# Side-chain replacements in a minibinder for a hydrogenase maturation protease

An aspartate stands out on one helix of the Actinomycetes hydrogenase maturation protease, a negative charge among alanines and other nonpolar residues. This protease is the target of a 91-residue minibinder. Every structure and outcome here is computed, and none rests on a binding measurement.

Target sequence: MTVVIGIGNPYRCDDGIGPAVANQVRRLSLPDVEVVIADGEPVQLLDAWTGVELAIVIDAVLCAPAEPGRIHRTDLEGISTLPAATSSHGLGVPEAVLLGAALDRLPARLVVYAVEAASLDFGTALSPPVTAAVPEVVAAVLDEIAKEKSCPPAPRSTT

Starting binder: PVSYDEMVEIAKEIIDRDLTLDEVEALLEEKGVTYYVNYSKNVAINEIRFENDKYEVKVNFDKDNYALISYVKEKDGNGIPLVAFAGPALQ

The two are predicted to dock like this:
């Protein structure tokens, strides 16, 4: 089983990237894929990902200097290298991973897509560069799901 | 082999024309491009993939086999697309 977790507040501009991606994946109604929208609270994340084979998290991040729309991918081993100042929520995925490790409540695999935000002001619209990142993150999420469950088929060609 | 620029053009055309899996196969066959099809019964996302030495294109299809998303990525990269095109169903 796979869980896709969109973290963020859709009323804070680019902080809506997680929900935006998660909602697109939810509309696909994929078998054995659960979709959760979360605010980043660690216990909620533990409840969503305990016992799953693959957890995929999408969240906004603030960087200085910023490249809005830039996508970062990391896993359980790399999560400690994310600067604490880059989290848009203050209590984020790193804190949930530390708590989960202490409680033996981690997924078998964790992948985090962090998207650099341009704005966290009040508003419902993603900025242009973050809007452009949505399909790129969705494609990456679908690729992670497919790798977890598929064997490569034989090639087809007319030449 | 297919160039990066041609990969981007093909990826965009597939979405702009709202092609089905069969129509993408026909397009690639017409262009003489070697491709792979993955019929994923467990995920319900069928996939077409084609590549050169450095890059690959993937196209994901919905349950009715209309193209949802196409993208170009580096084969040895971190899995993040260099460019992606999303169809209306994802809007």
């Amino acid at each position: 089983m796979t869980v896709v977790i969109g973290i963020g507040n859709p009323y804070r501009c680019d902080d809506g990237i997680g929900p935006a991606v998660a909602n697109q994946v939810r509309r696909l109604s994929l078998p054995d894929v659960e979709v959760v929208i979360a605010d980043g609270e660690p216990v909620q994340l533990l409840d969503a990902w305990t016992g799953v084979e693959l957890a995929i998290v999408i969240d906004a991040v603030l960087c200085a200097p910023a490249e809005p729309g830039r996508i970062h991918r990391t896993d359980l081993e790399g999560i400690s290298t994310l600067p604490a100042a880059t989290s848009s929520h203050g209590l984020g995925v790193p804190e949930a991973v530390l708590l989960g490790a202490a409680l033996d409540r981690l997924p078998a695999r964790l992948v985090v897509y962090a998207v650099e935000a341009a704005s966290l002001d009040f508003g419902t619209a993603l900025s242009p560069p973050v809007t452009a990142a949505v399909p790129e993150v969705v494609a990456a999420v679908l690729d992670e799901i497919a790798k977890e469950k598929s064997c490569p088929p034989a090639p087809r060609s007319t030449t | 082999p297919v160039s990066y620029d041609e990969m981007v053009e093909i990826a965009k055309e597939i979405i702009d024309r709202d092609l089905t899996l069969d129509e993408v196969e026909a397009l690639l066959e017409e262009k003489g491009v070697t491709y792979y099809v993955n019929y994923s019964k467990n995920v319900a996302i069928n996939e077409i993939r084609f590549e050169n030495d450095k890059y690959e294109v993937k196209v994901n299809f919905d349950k009715d086999n209309y193209a949802l998303i196409s993208y170009v990525k580096e084969k040895d990269g971190n899995g993040i697309p260099l460019v992606a095109f999303a169809g209306p169903a994802l809007q």

In the starting model, the binder's strands lie against the target helix carrying that aspartate, D143, and reach target L28, L30 and P31. Binder residues 35 to 37 meet the target's tail at P155 and R156. Each variant is built from and compared with the current lead, initially the starting binder.

## E to R at position 29, N to F at 38, N to T at 78

Q: What follows from changing a helix, a strand and a loop together?

A: Predicted affinity decreases. Binder E29 had no stable contact, while N38 and N78 only grazed target S150 and R73, respectively. The variant cannot be placed reliably, and those sparse contacts do not explain why.

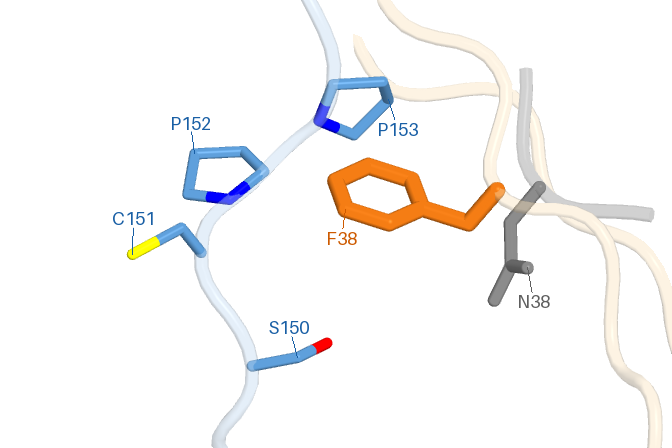
N to F at position 38, with the old side chain gray, the new one orange and target S150 to P153 blue. In every panel, a dashed line is a polar contact in that particular model; the text counts only contacts that most of the models share.

## Y to D at position 35

Q: How does a small acid compare with a ring in this loop?

A: Predicted binding is about the same. Binder Y35 lay against target R156 and shared a backbone hydrogen bond with it. D35 keeps neither contact, but the binder shifts and its V37 meets target P155, which may compensate.

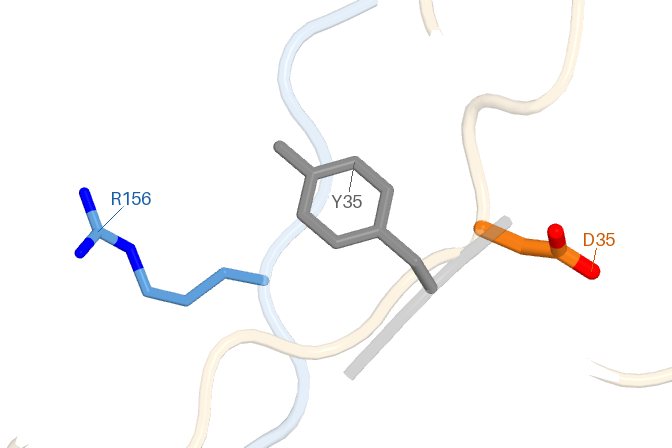
Y to D at position 35, beside target R156.

## E to P at position 29

Q: What does proline do in the second helix?

A: The modelled interaction holds steady. Proline often disturbs helices, but neither residue engages the target consistently, which may explain the tolerance.

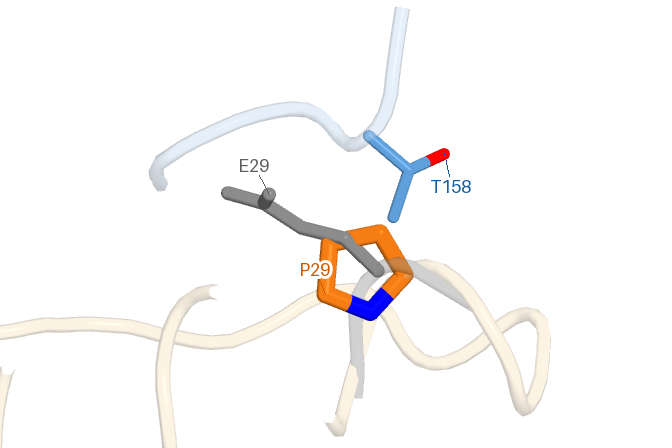
E to P at position 29, with target T158.

## A to G at position 44, E to Q at 47, I to F at 80

Q: What happens with glycine and glutamine in the second strand and phenylalanine in a loop?

A: The modelled interaction gets weaker, with no dependable pose. Binder A44 touched target P31, E47 lay near target D143, and I80 rested on target I71, H72 and R73. Neutralizing E47 should ease repulsion, so the flexible glycine or bulky ring seems the likelier cause.

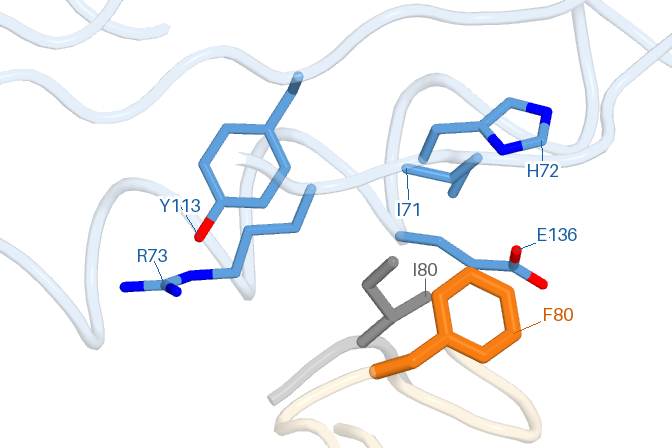
I to F at position 80, overlaid on the earlier pose near target I71, H72 and R73.

## A to L at position 44, K to Y at 73, I to S at 80

Q: How do leucine and tyrosine in the strands fare alongside serine in a loop?

A: They are predicted to diminish binding. The binder gives up the K73 salt bridge to target D143 and the nonpolar I80, while adding bulk beside target P31. Any of these could matter, and the new pose is too uncertain to tell.

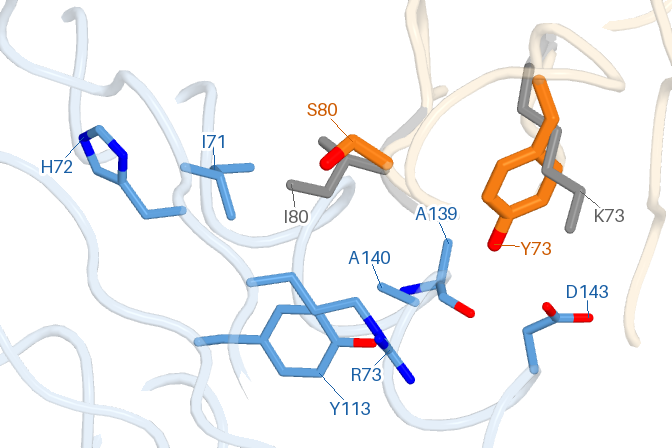
I to S at position 80 and K to Y at 73, overlaid on the earlier pose near target I71, R73 and D143.

## N to K at position 38, V to I at 43

Q: Do a strand lysine and a slightly larger loop residue matter?

A: Predicted affinity hardly moves. K38 finds no lasting partner. Binder V43 touched target I145 and K149, whereas I43 touches A146 and K149, apparently an even trade.

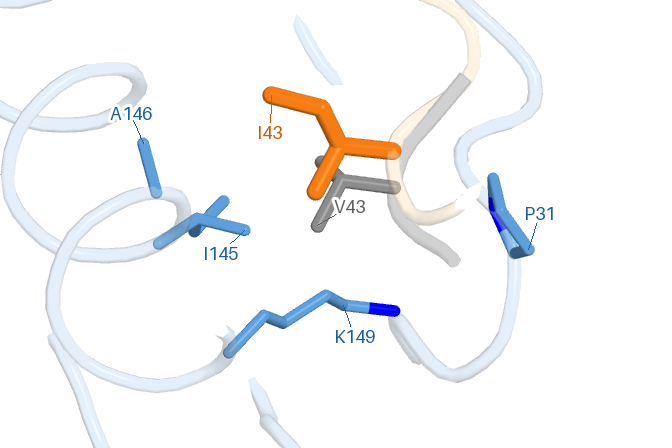
V to I at position 43, among target P31, I145, A146 and K149.

## Y to F at position 35

Q: What does removing the tyrosine hydroxyl do?

A: Computed binding stays level. F35 keeps both the packing and the backbone hydrogen bond with target R156, neither of which requires a hydroxyl.

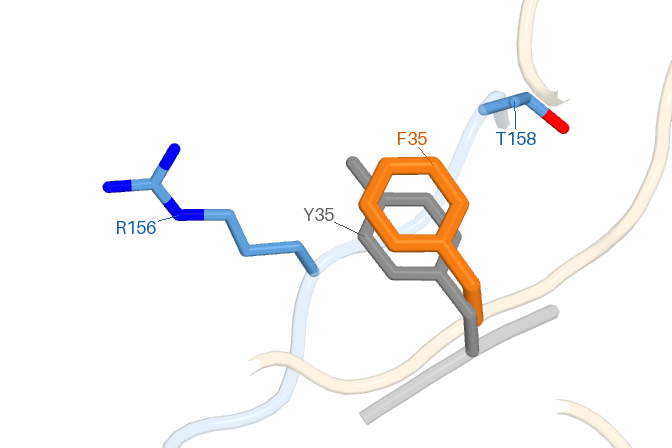
Y to F at position 35, near target R156 and T158.

## E to R at position 29

Q: What does this charge reversal do alone?

A: It leaves predicted affinity much the same, although R29 now reaches target T158. The first variant's decline therefore probably involves position 38, position 78 or the combination.

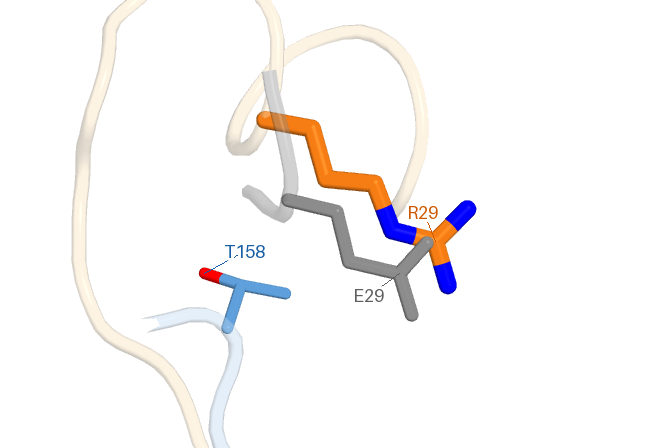
E to R at position 29, beside target T158.

## E to L at position 29

Q: How does a nonpolar residue fare here?

A: The modelled interaction is essentially unchanged. L29 only brushes target S157 and T158. With proline, arginine and leucine all tolerated, this position looks peripheral. The starting binder remains the current lead.

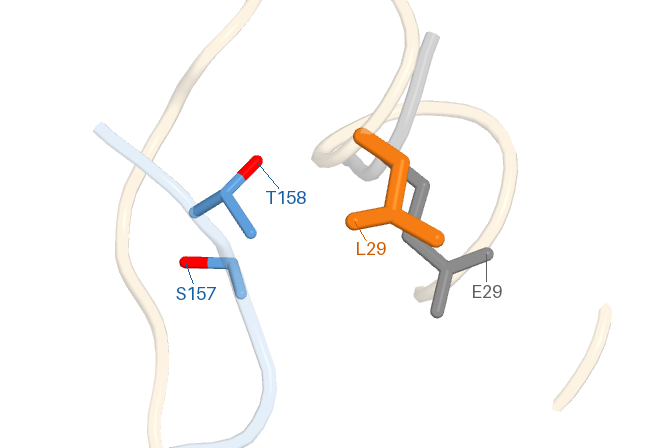
E to L at position 29, near target S157 and T158.

## N to F at position 60

Q: What follows when a ring replaces an amide in the third strand?

A: Predicted affinity increases sharply. Binder N60 scarcely reached target L142, whereas F60 lies against L142, D143 and A146. The ring probably covers nonpolar helix surface that the short, polar asparagine left open. Binder Y71 also gains a hydrogen bond to target D143. This variant becomes the current lead.

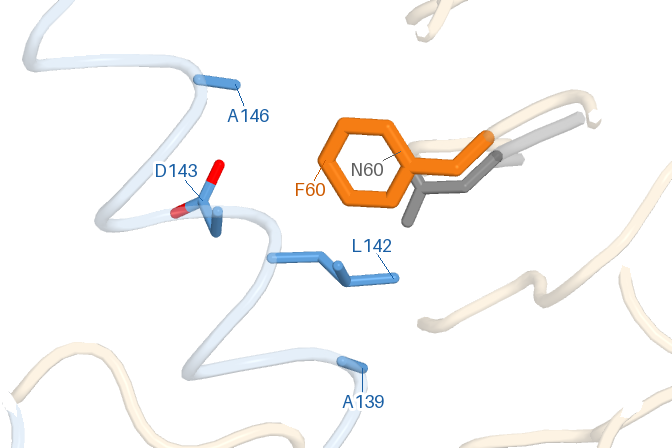
N to F at position 60, with target A139, L142, D143 and A146.

## Y to M at position 35, L to V at 68, I to D at 80

Q: What comes of methionine and aspartate in loops, with valine in the fourth strand?

A: The modelled interaction gets much weaker, and no trustworthy pose emerges. Binder Y35 only skimmed the target's tail, L68 touched target L28, and I80 covered target I71, H72 and R73. Since position 35 tolerated other replacements, shortening L68 or putting a charge at 80 is the more plausible cause.

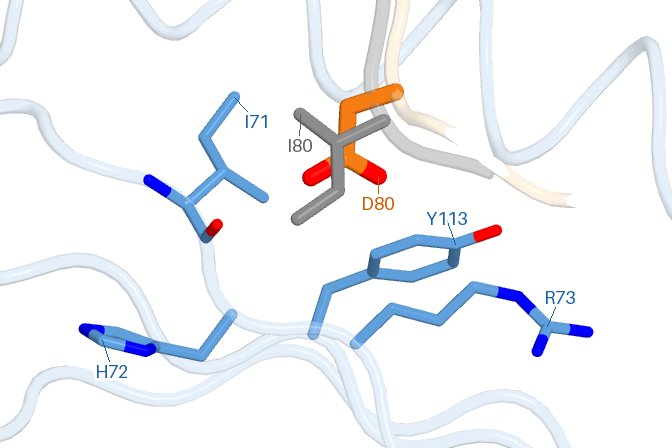
I to D at position 80, with target I71, H72, R73 and Y113.

## N to W at position 38, E to I at 47, Y to F at 71

Q: What happens when three strand positions become less polar?

A: The combination is predicted to boost binding greatly. Binder N38 touched target P153, and W38 spans P152 as well; aromatic rings often stack well on prolines. I47 grazes target A146 as E47 did, but removes an acid from the region of target D143. F71 keeps its contact with target A139 and trades a hydrogen bond to D143 for packing. No replacement is isolated, and all three pass into the current lead.

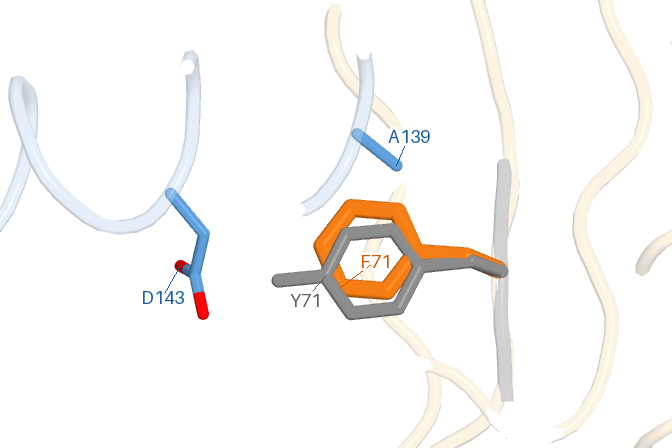
Y to F at position 71, beside target A139 and D143.

## Y to S at position 35, W to A at 38, I to W at 69

Q: What if two aromatic residues shrink and another appears in the fourth strand?

A: Predicted affinity decreases steeply, leaving the pose unresolved. Binder Y35 had only faint contacts, but A38 lacks the ring that covered target P152 and P153. Tryptophan may also crowd the spot where I69 fitted against target P135, V138 and A139.

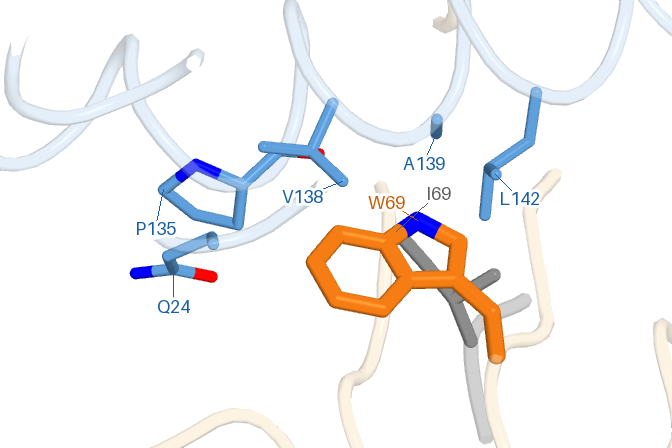
I to W at position 69, near target P135, V138 and A139.

## I to M at position 45, K to Q at 73

Q: How do methionine in the second strand and glutamine in the fourth fare?

A: The modelled interaction gets much stronger. Binder I45 grazed target L30, while the more flexible M45 lightly touches L28, L30 and L142. Q73 exchanges the salt bridge to target D143 for a hydrogen bond. Binder K58 now also presses against that aspartate, and binder E56 no longer sits close to it. A better fit around D143 or the leucines could account for the gain. Both replacements join the current lead.

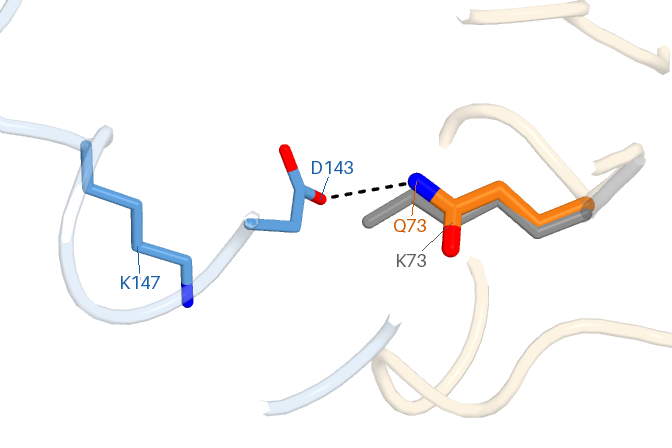
K to Q at position 73, with target D143 and K147.

## T to D at position 34, S to N at 40, F to Y at 60

Q: What do an added acid, amide and hydroxyl bring?

A: Predicted affinity is about the same, so none is kept. D34 loses the contact T34 made with target P155. N40 hydrogen-bonds to the backbone of target A146, which S40 merely brushed. Y60 still rests on target L142 and A146 and hydrogen-bonds to D143, suggesting that either ring serves.

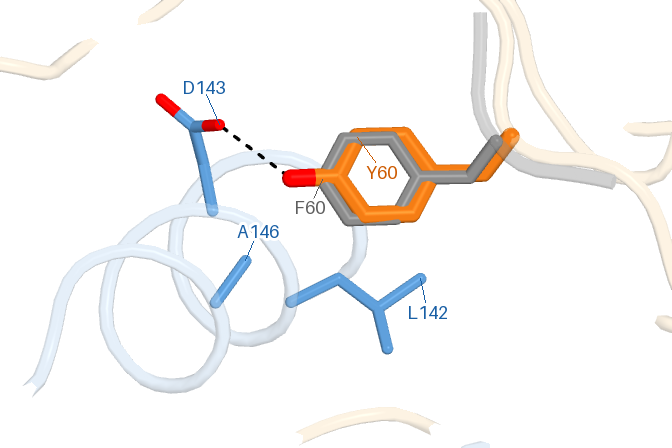
F to Y at position 60, beside target L142, D143 and A146.

## E to L at position 29, K to L at 58

Q: What happens when two charged residues become leucines?

A: Computed binding changes little, and the current lead stands. Position 29 still only skims the target's tail, while L58 gives up the salt bridge to target D143. New hydrogen bonds from binder N42 to the backbone of target A146 and E148 may offset that loss.

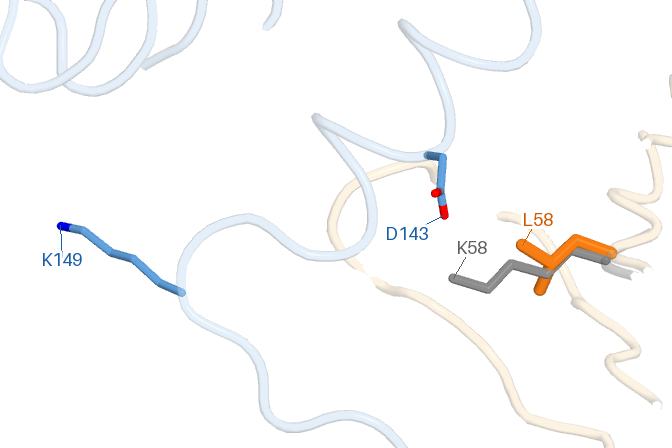
K to L at position 58, near target D143 and K149.

## What this target wants from a binder

The best design carries W38, M45, I47, F60, F71 and Q73, and is predicted to bind far more strongly than the start.

Final binder: PVSYDEMVEIAKEIIDRDLTLDEVEALLEEKGVTYYVWYSKNVAMNIIRFENDKYEVKVFFDKDNYALISFVQEKDGNGIPLVAFAGPALQ

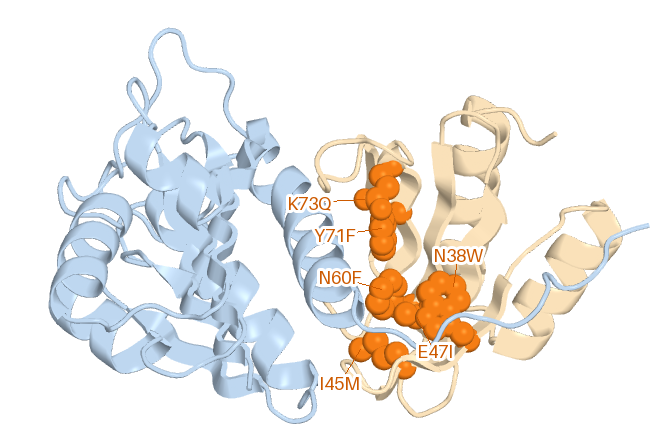
The final complex, with the target pale blue, the binder pale orange and side chains that differ from the start as orange spheres.

The predictions most clearly favor an aromatic ring at binder position 60, over target L142 and A146. As groups, they also favor W38 on the target's tail prolines with nonpolar I47 and F71, and flexible M45 with neutral, polar Q73. Target D143 ends up with both packing and polar partners, though adding polar contacts does not reliably raise predicted affinity.

The models also favor keeping A44 small against target P31, and keeping aliphatic L68, I69 and I80 against target L28, the P135 to A139 patch and the I71 to R73 strand, respectively. Binder positions 29 and 35 appear tolerant. Replacing I80, enlarging I69 and stripping the ring from W38 look best avoided, although each was tried only alongside other replacements.